Editing a minibinder against a ThiS family protein

The starting design is a helical minibinder of 87 residues with no reliably predicted resting place on its target, a ThiS family protein from Candidatus Methanoperedenaceae. All structures and effects on binding here are computed from a model's assessment of the interface, not measured.

Target sequence: MKVKINYDYSQQALLGKEDEVEVAENTTLGELLAQIDARIIEIGEKKNIDVSGLYMLRNEELGCIVAINKKPPENLLKYKLQNGDEIDIVFGFCGG

Starting binder sequence: GSSFAFAFPPSAEEIREYRRQLEERGGSAREAYRFLLEYAMEARDYFEELRAQGAPDEVIEVFKAEVREHISEFLRFIRALEAREEQ

Predicted complex (target, then binder):
């Protein structure tokens, strides 16, 4: 299934404005954000830049605000993504 | 509409008062998250407007840092509510 993610202003220099992501059935919001954080790490290593302030999870908990279809996610990180969901990332927390 | 969308995000005192009132009425972590989401969406619109008007990145970063601190404090409050609800 596919979901759309709109990145926070602070992330857009690294990730672009938006992305369409294919995810497995029964993928949770937490699993999606972990996958994207892994991509952020990879990009930071490839470009030799500090990206630690752009992670969306901290200690497996939300480190940013997320909207699903302009509403708070049901069950937060345990929310099971649905095909066509639109995810907004708002204010990633950065180290500097 | 939202009273916060065009002037600036709510003050630290307004956020603290909301937390107090929510605790008094036995409000849920989901209610608190909805407020935080609205606050964050308004702040994002504010930053996008500043950037569109040509505000320097340095000015935007100052406001972003302030908003980030408020969000961090409020997320800790939400986590405390979640822990209580899981009892």
């Amino acid at each position: 299934m596919k979901v759309k993610i709109n990145y926070d202003y602070s992330q857009q220099a690294l990730l672009g404005k938006e992305d369409e992501v294919e995810v497995a059935e029964n993928t949770t919001l937490g699993e999606l954000l972990a996958q994207i954080d892994a991509r952020i790490i990879e990009i930071g290593e490839k470009k030799n830049i500090d990206v630690s302030g752009l992670y969306m999870l901290r200690n497996e908990e939300l480190g940013c605000i997320v909207a699903i279809n302009k509403k708070p996610p049901e069950n937060l990180l345990k929310y099971k993504l649905q095909n066509g969901d639109e995810i907004d990332i708002v204010f990633g927390f950065c180290g500097g | 509409g939202s009273s916060f969308a065009f002037a600036f995000p709510p003050s630290a005192e307004e956020i603290r008062e909301y937390r107090r009132q929510l605790e008094e009425r036995g409000g849920s972590a989901r209610e608190a998250y909805r407020f935080l989401l609205e606050y964050a969406m308004e702040a994002r619109d504010y930053f996008e407007e500043l950037r569109a008007q040509g505000a320097p990145d340095e000015v935007i970063e100052v406001f972003k840092a302030e908003v980030r601190e408020h969000i961090s404090e409020f997320l800790r409050f939400i986590r405390a509510l979640e822990a209580r609800e899981e009892q």

Each trial edits the baseline, the best binder so far, and is compared with it.

Problem: Arg34Gln/Leu36His/Leu37Arg changes the binder's second helix, whose contacts are undefined. Good idea or bad idea for binding?

Solution: Bad idea; predicted binding drops. The binder's placement stays uncertain, so contacts cannot say why.

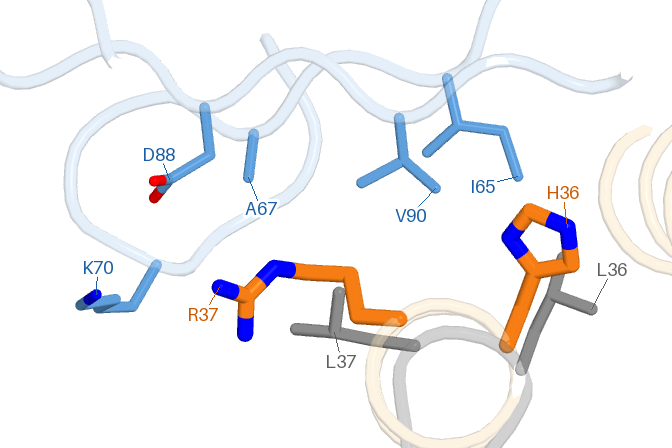
Leu37Arg and Leu36His near target Ile65, Ala67 and Val90, with the old binder laid onto the new pose, old side chains gray, new ones orange and target residues blue. Only one of the repeated predictions is pictured each time, with dashes for its possible hydrogen bonds; some don't hold up in repeat predictions, and the text doesn't count them.

Problem: In what direction, if any, would Ala40Leu/Ser72Trp move binding? It enlarges small residues in the second and third helices, neither with an assignable partner.

Solution: Downward, in the model. The bulkier binder still finds no dependable fit.

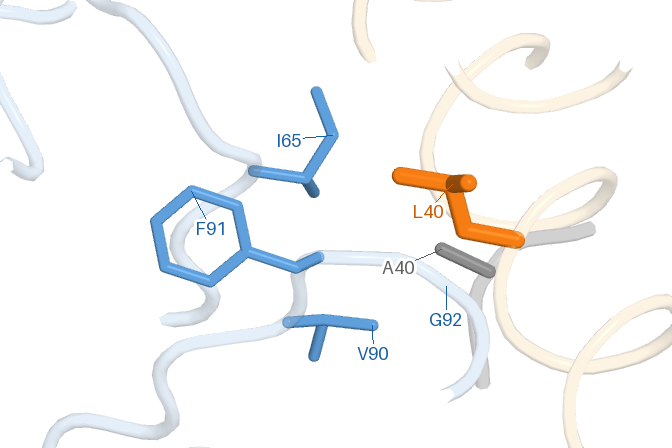
Ala40Leu beside target Ile65, Val90 and Phe91.

Problem: Does Ala40Asp/Lys64Gln, which adds a negative charge to the second helix and removes a positive one from the third, improve on the unplaced baseline?

Solution: No, it is a predicted regression, again without trustworthy contacts to explain it.

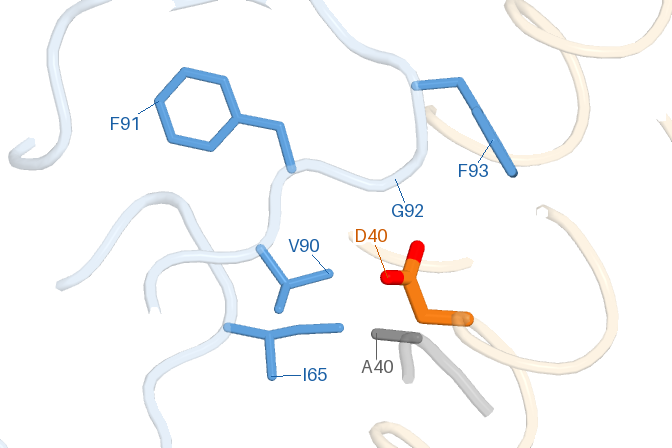
Ala40Asp beside target Ile65, Val90 and Phe93.

Problem: Can Met41Tyr/Phe47Leu, at second-helix positions with no established partners, be regarded as beneficial for engaging the target?

Solution: Yes, it is predicted to be beneficial and becomes the baseline. The binder now settles into place, with Tyr41 hydrogen bonding to target Asp88 and resting against Val90, while binder Leu47 makes no lasting contact. Tyrosine's hydroxyl and ring plausibly suit this half-polar, half-greasy patch, though neither edit is tested alone.

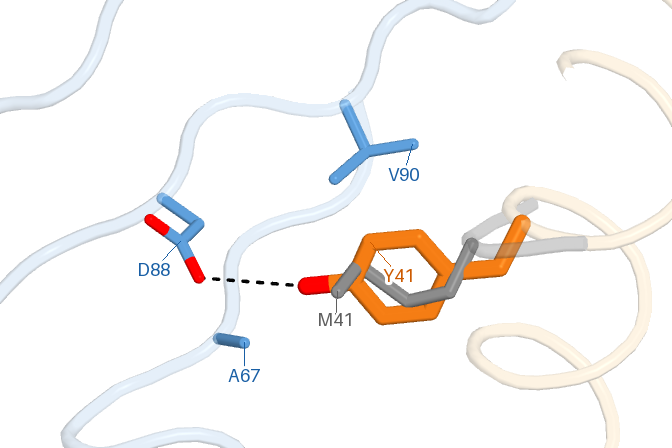
Met41Tyr with target Ala67, Asp88 and Val90.

Problem: How is the favourability of binding affected by Phe63Met/Glu82Gln? In the binder's third helix, Phe63 has no regular target partner and Glu82 grazes target Leu76.

Solution: It is essentially unaffected in the model, and the baseline stays. Met63 remains unengaged and Gln82 sits more closely against target Leu76. Hydrophobic contacts gained and lost elsewhere may cancel out.

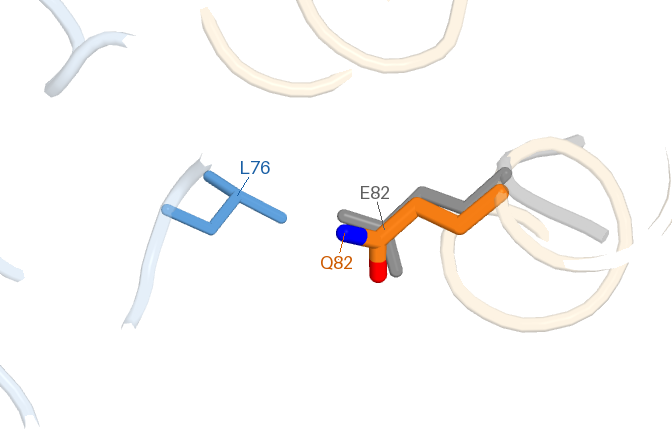
Glu82Gln with target Leu76.

Problem: Is Arg30Gly/Glu82Gln a good or bad idea? Binder Arg30, in the second helix, lies against target Pro72 and hydrogen bonds to its backbone; Glu82 brushes target Leu76.

Solution: A bad one; computed binding drops. Gly30 loses both interactions, and Gln82 still only brushes the target. Since Glu82Gln was just tolerated, suspicion falls on the glycine, which may also loosen the helix.

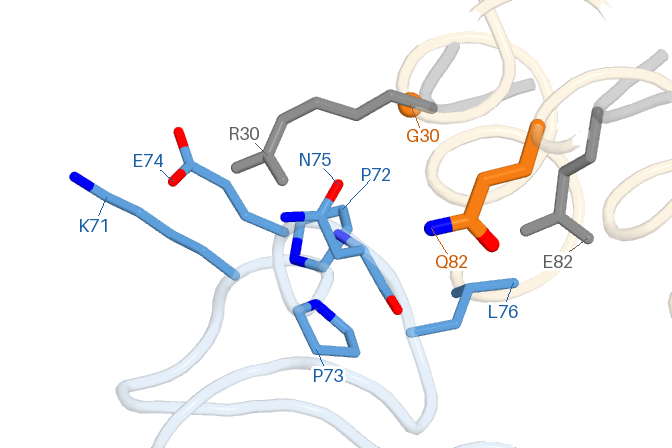
Arg30Gly and Glu82Gln along the target loop from Lys71 to Leu76.

Problem: Which way, if any, would Ala43Gln/Lys64Tyr/Leu75Phe move binding? Binder Ala43 has no consistent partner, while on the third helix Lys64 meets target Phe93 and Leu75 just reaches target Leu62.

Solution: Sharply upward, by prediction, making this the baseline. Gln43 rests on target Phe91. Tyr64 nestles among target Asp8, Tyr9, Ser10 and Phe91, hydrogen bonding to Asp8, Ser10 and the Gly92 backbone. Binder Phe75 covers target Leu62, Ile65 and Phe93. The rings probably supply a polar anchor and a hydrophobic one, but the three edits share the credit.

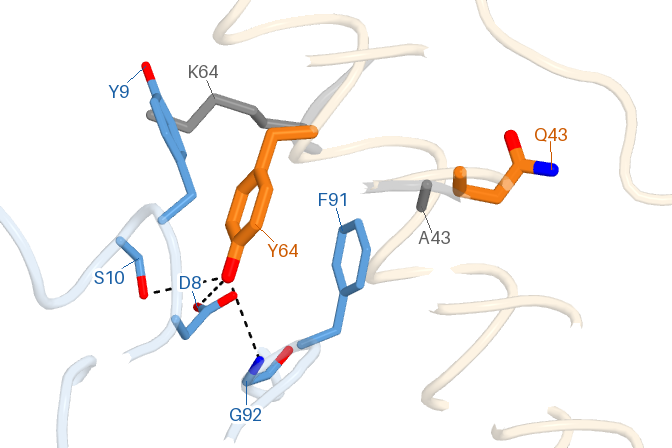
Lys64Tyr and Ala43Gln with target Asp8, Tyr9, Ser10 and Phe91, the old binder laid onto the new pose.

Problem: Is Leu37Ala/Arg79Leu an improvement? Binder Leu37 sits among target Ile65, Ala67, Lys71 and Pro72; binder Arg79 meets target Glu61 and hydrogen bonds to the Leu62 backbone.

Solution: No, modelled binding regresses. Ala37 only skims target Ile65 and Pro72, Leu79 hardly reaches target Glu61, and binder Tyr41 loses its bond to Asp88. Reduced packing and lost hydrogen bonds may both contribute.

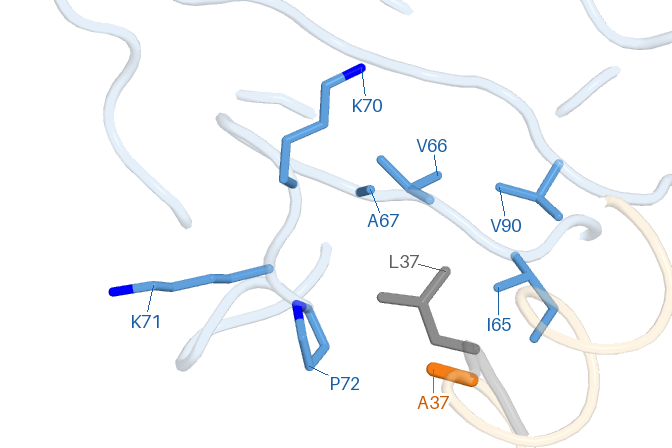
Leu37Ala amid target Ile65, Ala67, Lys71 and Pro72.

Problem: Does Arg34Lys/Leu37Asn/Arg44Leu benefit engagement? Binder Arg34 and Leu37 both touch target Pro72, and Arg44 lies near the like charge of target Lys70.

Solution: No, it is predicted to be severely detrimental, and the binder loses its defined placement. A polar asparagine on a largely hydrophobic patch may outweigh any relief from charge repulsion.

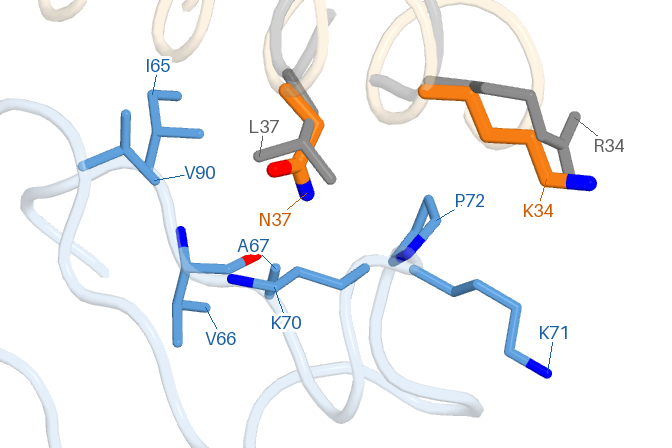
Leu37Asn and Arg34Lys near target Ile65, Ala67 and Pro72, the variant laid onto the earlier design's pose.

Problem: What does Tyr33Phe/Tyr64His/Ile71Arg do to the favourability of binding? Binder Tyr33 hydrogen bonds to the target's Val66 backbone amid Leu62, Ile65, Pro72 and Leu76. Binder Tyr64 bonds to target Asp8, Ser10 and Gly92, and Ile71 lies on target Ile65, Phe91 and Phe93.

Solution: It falls steeply in the model. Phe33 keeps only target Leu62 and Ile65, His64 disengages, and Arg71 shifts to target Gly92. Lost hydrogen bonds and a charge on a greasy surface are likely causes.

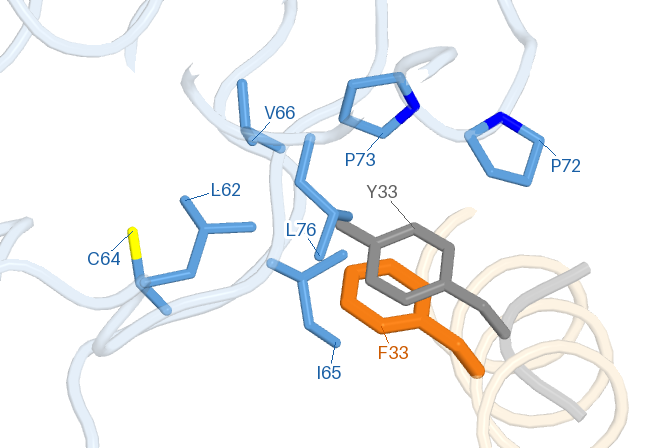
Tyr33Phe with target Leu62, Ile65, Val66 and Pro72.

Problem: Tyr33Trp/Tyr64Phe keeps rings at both of those hydrogen-bonding positions but removes their hydroxyls. Good idea or bad?

Solution: Bad; predicted affinity drops greatly. Trp33 retains its packing partners but loses the bond to target Val66. Phe64 touches only target Ser10 and Phe91, without hydrogen bonds. A ring alone seems insufficient at one or both sites.

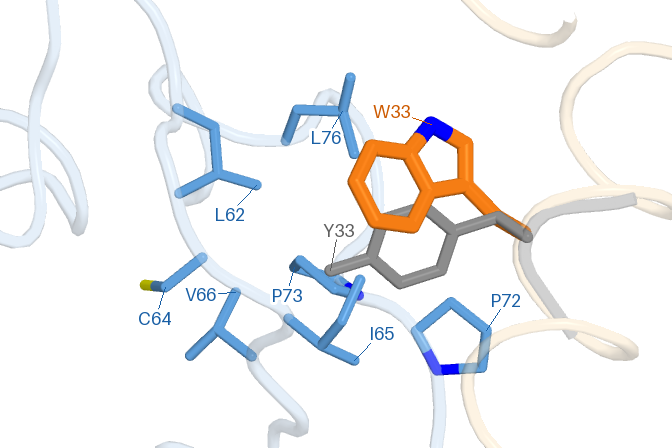
Tyr33Trp with target Leu62, Val66, Pro72 and Leu76.

Problem: In what direction would Arg34Ser/Leu47Ile/Phe75Tyr move binding? Binder Arg34 rests on target Pro72, Leu47 on target Tyr9, and Phe75 on target Leu62, Ile65 and Phe93.

Solution: Downward, as computed. Ser34 scarcely reaches target Pro72, Ile47 moves to target Phe91, and Tyr75 keeps only target Phe93. A hydroxyl may be unwelcome on that nonpolar patch.

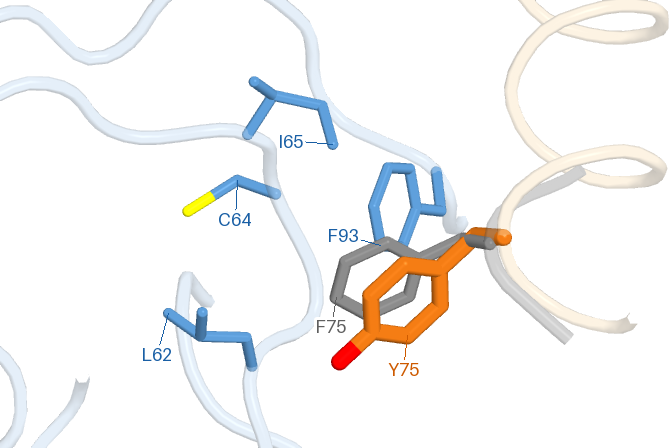
Phe75Tyr with target Leu62, Ile65 and Phe93.

Problem: Does Leu37Ala/Leu47Gln/Arg68Tyr represent an improvement? The leucines meet the target's Ile65 patch and Tyr9 respectively, while third-helix Arg68 lies along target Gly92 and Phe93.

Solution: No, it is a large predicted regression. Only glancing contacts remain: Ala37 with target Ile65 and Pro72, Gln47 with target Tyr9 and Phe91, and Tyr68 with target Phe91 and Cys94. Loosening three sites together probably accounts for it.

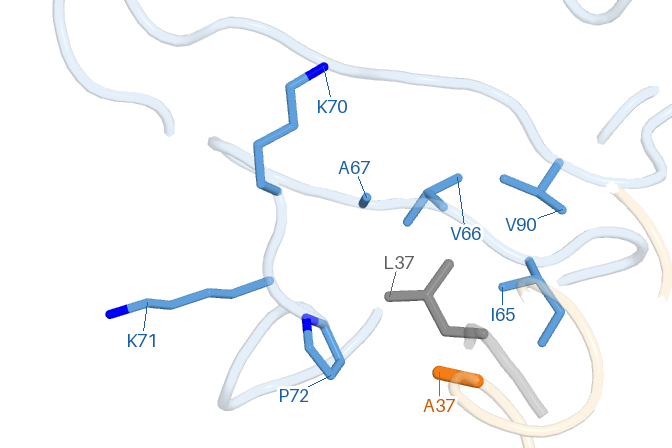
Leu37Ala with target Ile65, Ala67 and Pro72.

Problem: Can Arg30Lys/Leu37Lys/Phe75Leu be considered beneficial? Binder Arg30 now forms a salt bridge with target Glu74, while Leu37 and Phe75 both touch target Ile65.

Solution: No, it is strongly detrimental in the model, leaving no reliable placement. Burying lysine where leucine sat is one plausible cost, and losing the ring another.

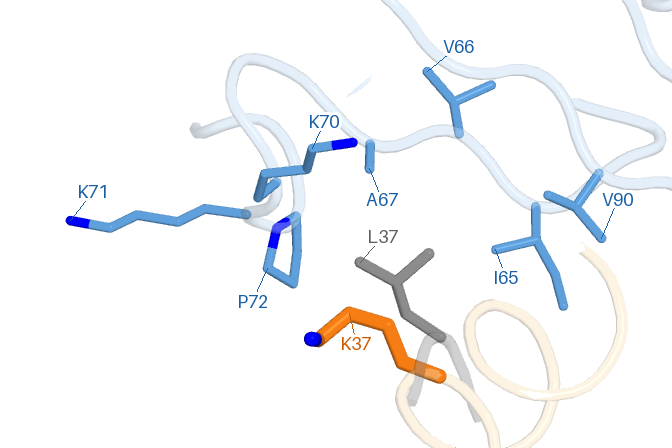
Leu37Lys near target Ile65, Lys70, Lys71 and Pro72.

Problem: How does Leu36Ile/Ser72Asp affect the favourability of binding? Binder Leu36 rests on target Ile65, and Ser72 skims target Phe93.

Solution: It is predicted to be about the same, so the baseline stands. Ile36 keeps the same partner, as suits a conservative swap. Asp72 meets target Phe93 and Cys94, but an acid probably gains little there.

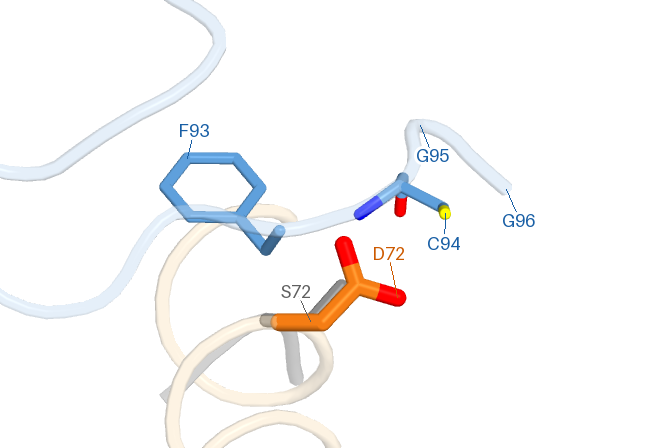
Ser72Asp with target Phe93 and Cys94.

Problem: What about Arg30Gln/Phe75Leu, good idea or bad? It replaces the salt-bridge partner of target Glu74 and the ring over target Leu62, Ile65 and Phe93.

Solution: Bad; expected binding plunges. Gln30 only grazes target Glu74, as Leu75 does target Leu62 and Cys64. Both the charge pair and the ring's broad surface may matter.

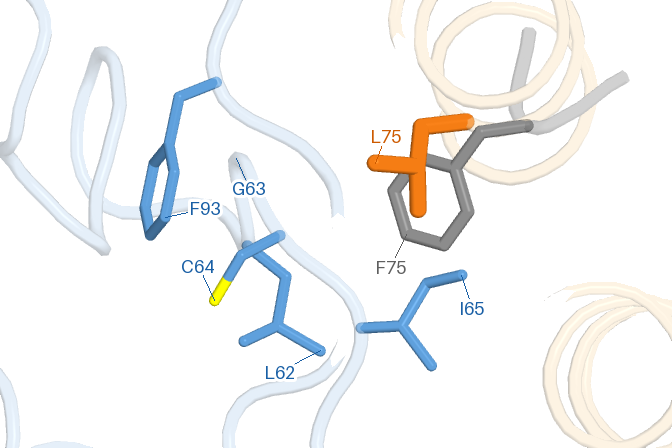
Phe75Leu with target Leu62, Cys64, Ile65 and Phe93.

Problem: Where, if anywhere, would Arg68Ala/Ser72Ala move binding? Binder Arg68 contacts target Gly92 and Phe93, and Ser72 lightly touches the latter.

Solution: Upward, by prediction, and this becomes the baseline. Both alanines sit against target Phe93, and binder Leu37 gains target Val90. Small, helix-favouring side chains may let the target's ring lie snugly on the third helix.

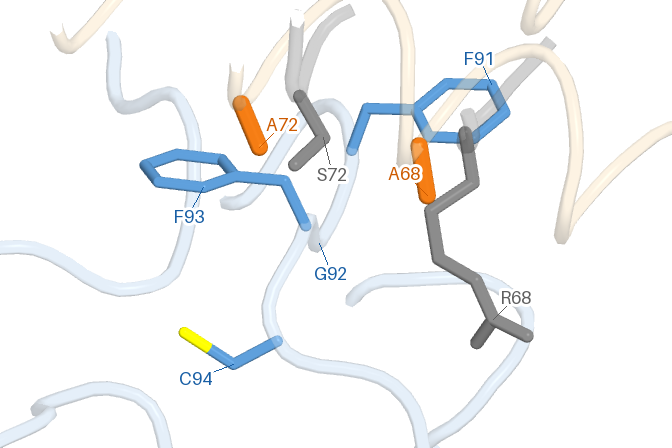
Arg68Ala and Ser72Ala along target Phe91 to Cys94.

Problem: Is Leu36Val/Ile60Val/Ile71Leu an improvement? Binder Leu36 touches target Ile65, Ile60 touches target Tyr9, and Ile71 spans target Ile65, Phe91 and Phe93.

Solution: Yes, it is a computed improvement and is carried forward. All three positions keep their partners, while binder Tyr64 adds packing against target Gly92 and Tyr33 loses target Ile65. A subtler fit is possible, but the contacts do not clearly explain the gain.

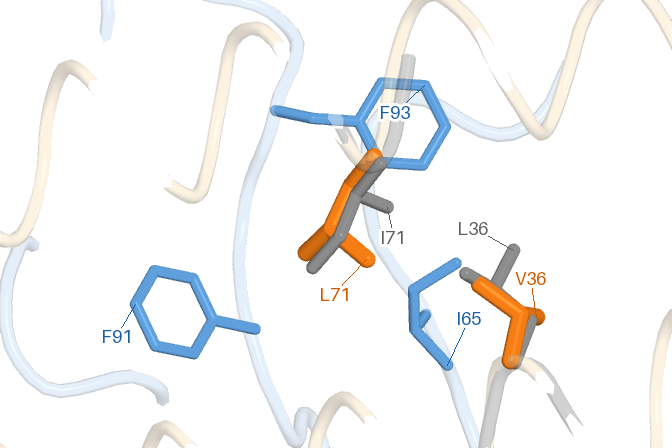
Ile71Leu and Leu36Val with target Ile65, Phe91 and Phe93.

Problem: Is Glu61Asp/Glu66Asp beneficial for engagement? It shortens two acids in the binder's third helix, neither in sustained contact with the target.

Solution: No, it is predicted to be detrimental. Asp61 gains a hydrogen bond to target Tyr9, but Asp66 stays unengaged and binder Tyr64 loses its packing against target Gly92. Aspartate's poorer fit in helices may contribute.

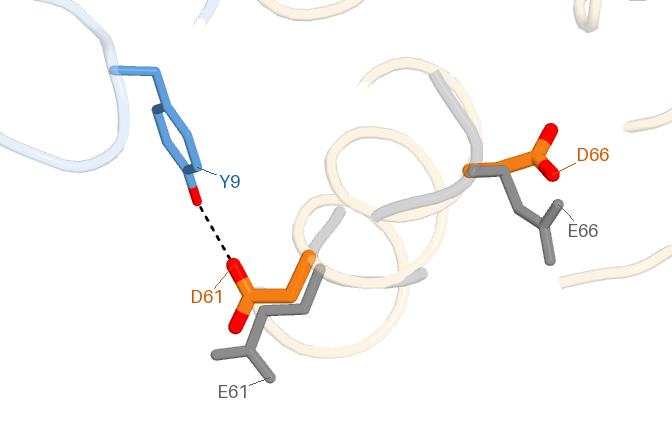
Glu61Asp and Glu66Asp with target Tyr9.

The best design overall combines Met41Tyr/Phe47Leu, Ala43Gln/Lys64Tyr/Leu75Phe, Arg68Ala/Ser72Ala and Leu36Val/Ile60Val/Ile71Leu. It has a confidently modelled interface and is predicted to bind far better than the start.

Final binder sequence: GSSFAFAFPPSAEEIREYRRQLEERGGSAREAYRFVLEYAYEQRDYLEELRAQGAPDEVVEVFYAEVAEHLAEFFRFIRALEAREEQ

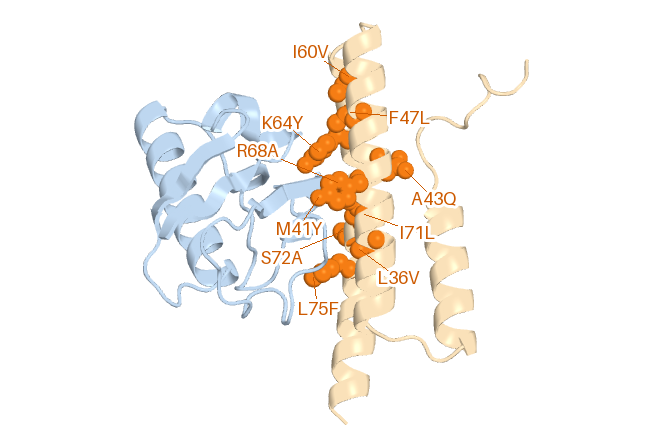
The whole final complex, with the target pale blue, the binder pale orange and side chains that differ from the start as orange spheres.

What does this target want from a binder? The predictions favour two helices covering its hydrophobic surface around Ile65, Val90, Phe91 and Phe93. On the binder, that means leucine at 37 and 71, phenylalanine at 75, compact valines at 36 and 60, and alanines at 68 and 72. They also favour tyrosines that both pack and hydrogen bond: Tyr33 to the target's Val66 backbone, Tyr41 to its Asp88, and Tyr64 to its Asp8, Ser10 and Gly92. Binder arginines at 30 and 79, near target glutamates, appear worth keeping.

The predictions disfavour removing the hydroxyls at binder positions 33 and 64, putting small or polar residues at 37, placing a charge at 71, and shrinking or hydroxylating Phe75. Because every trial combines edits, each single-position preference remains an inference.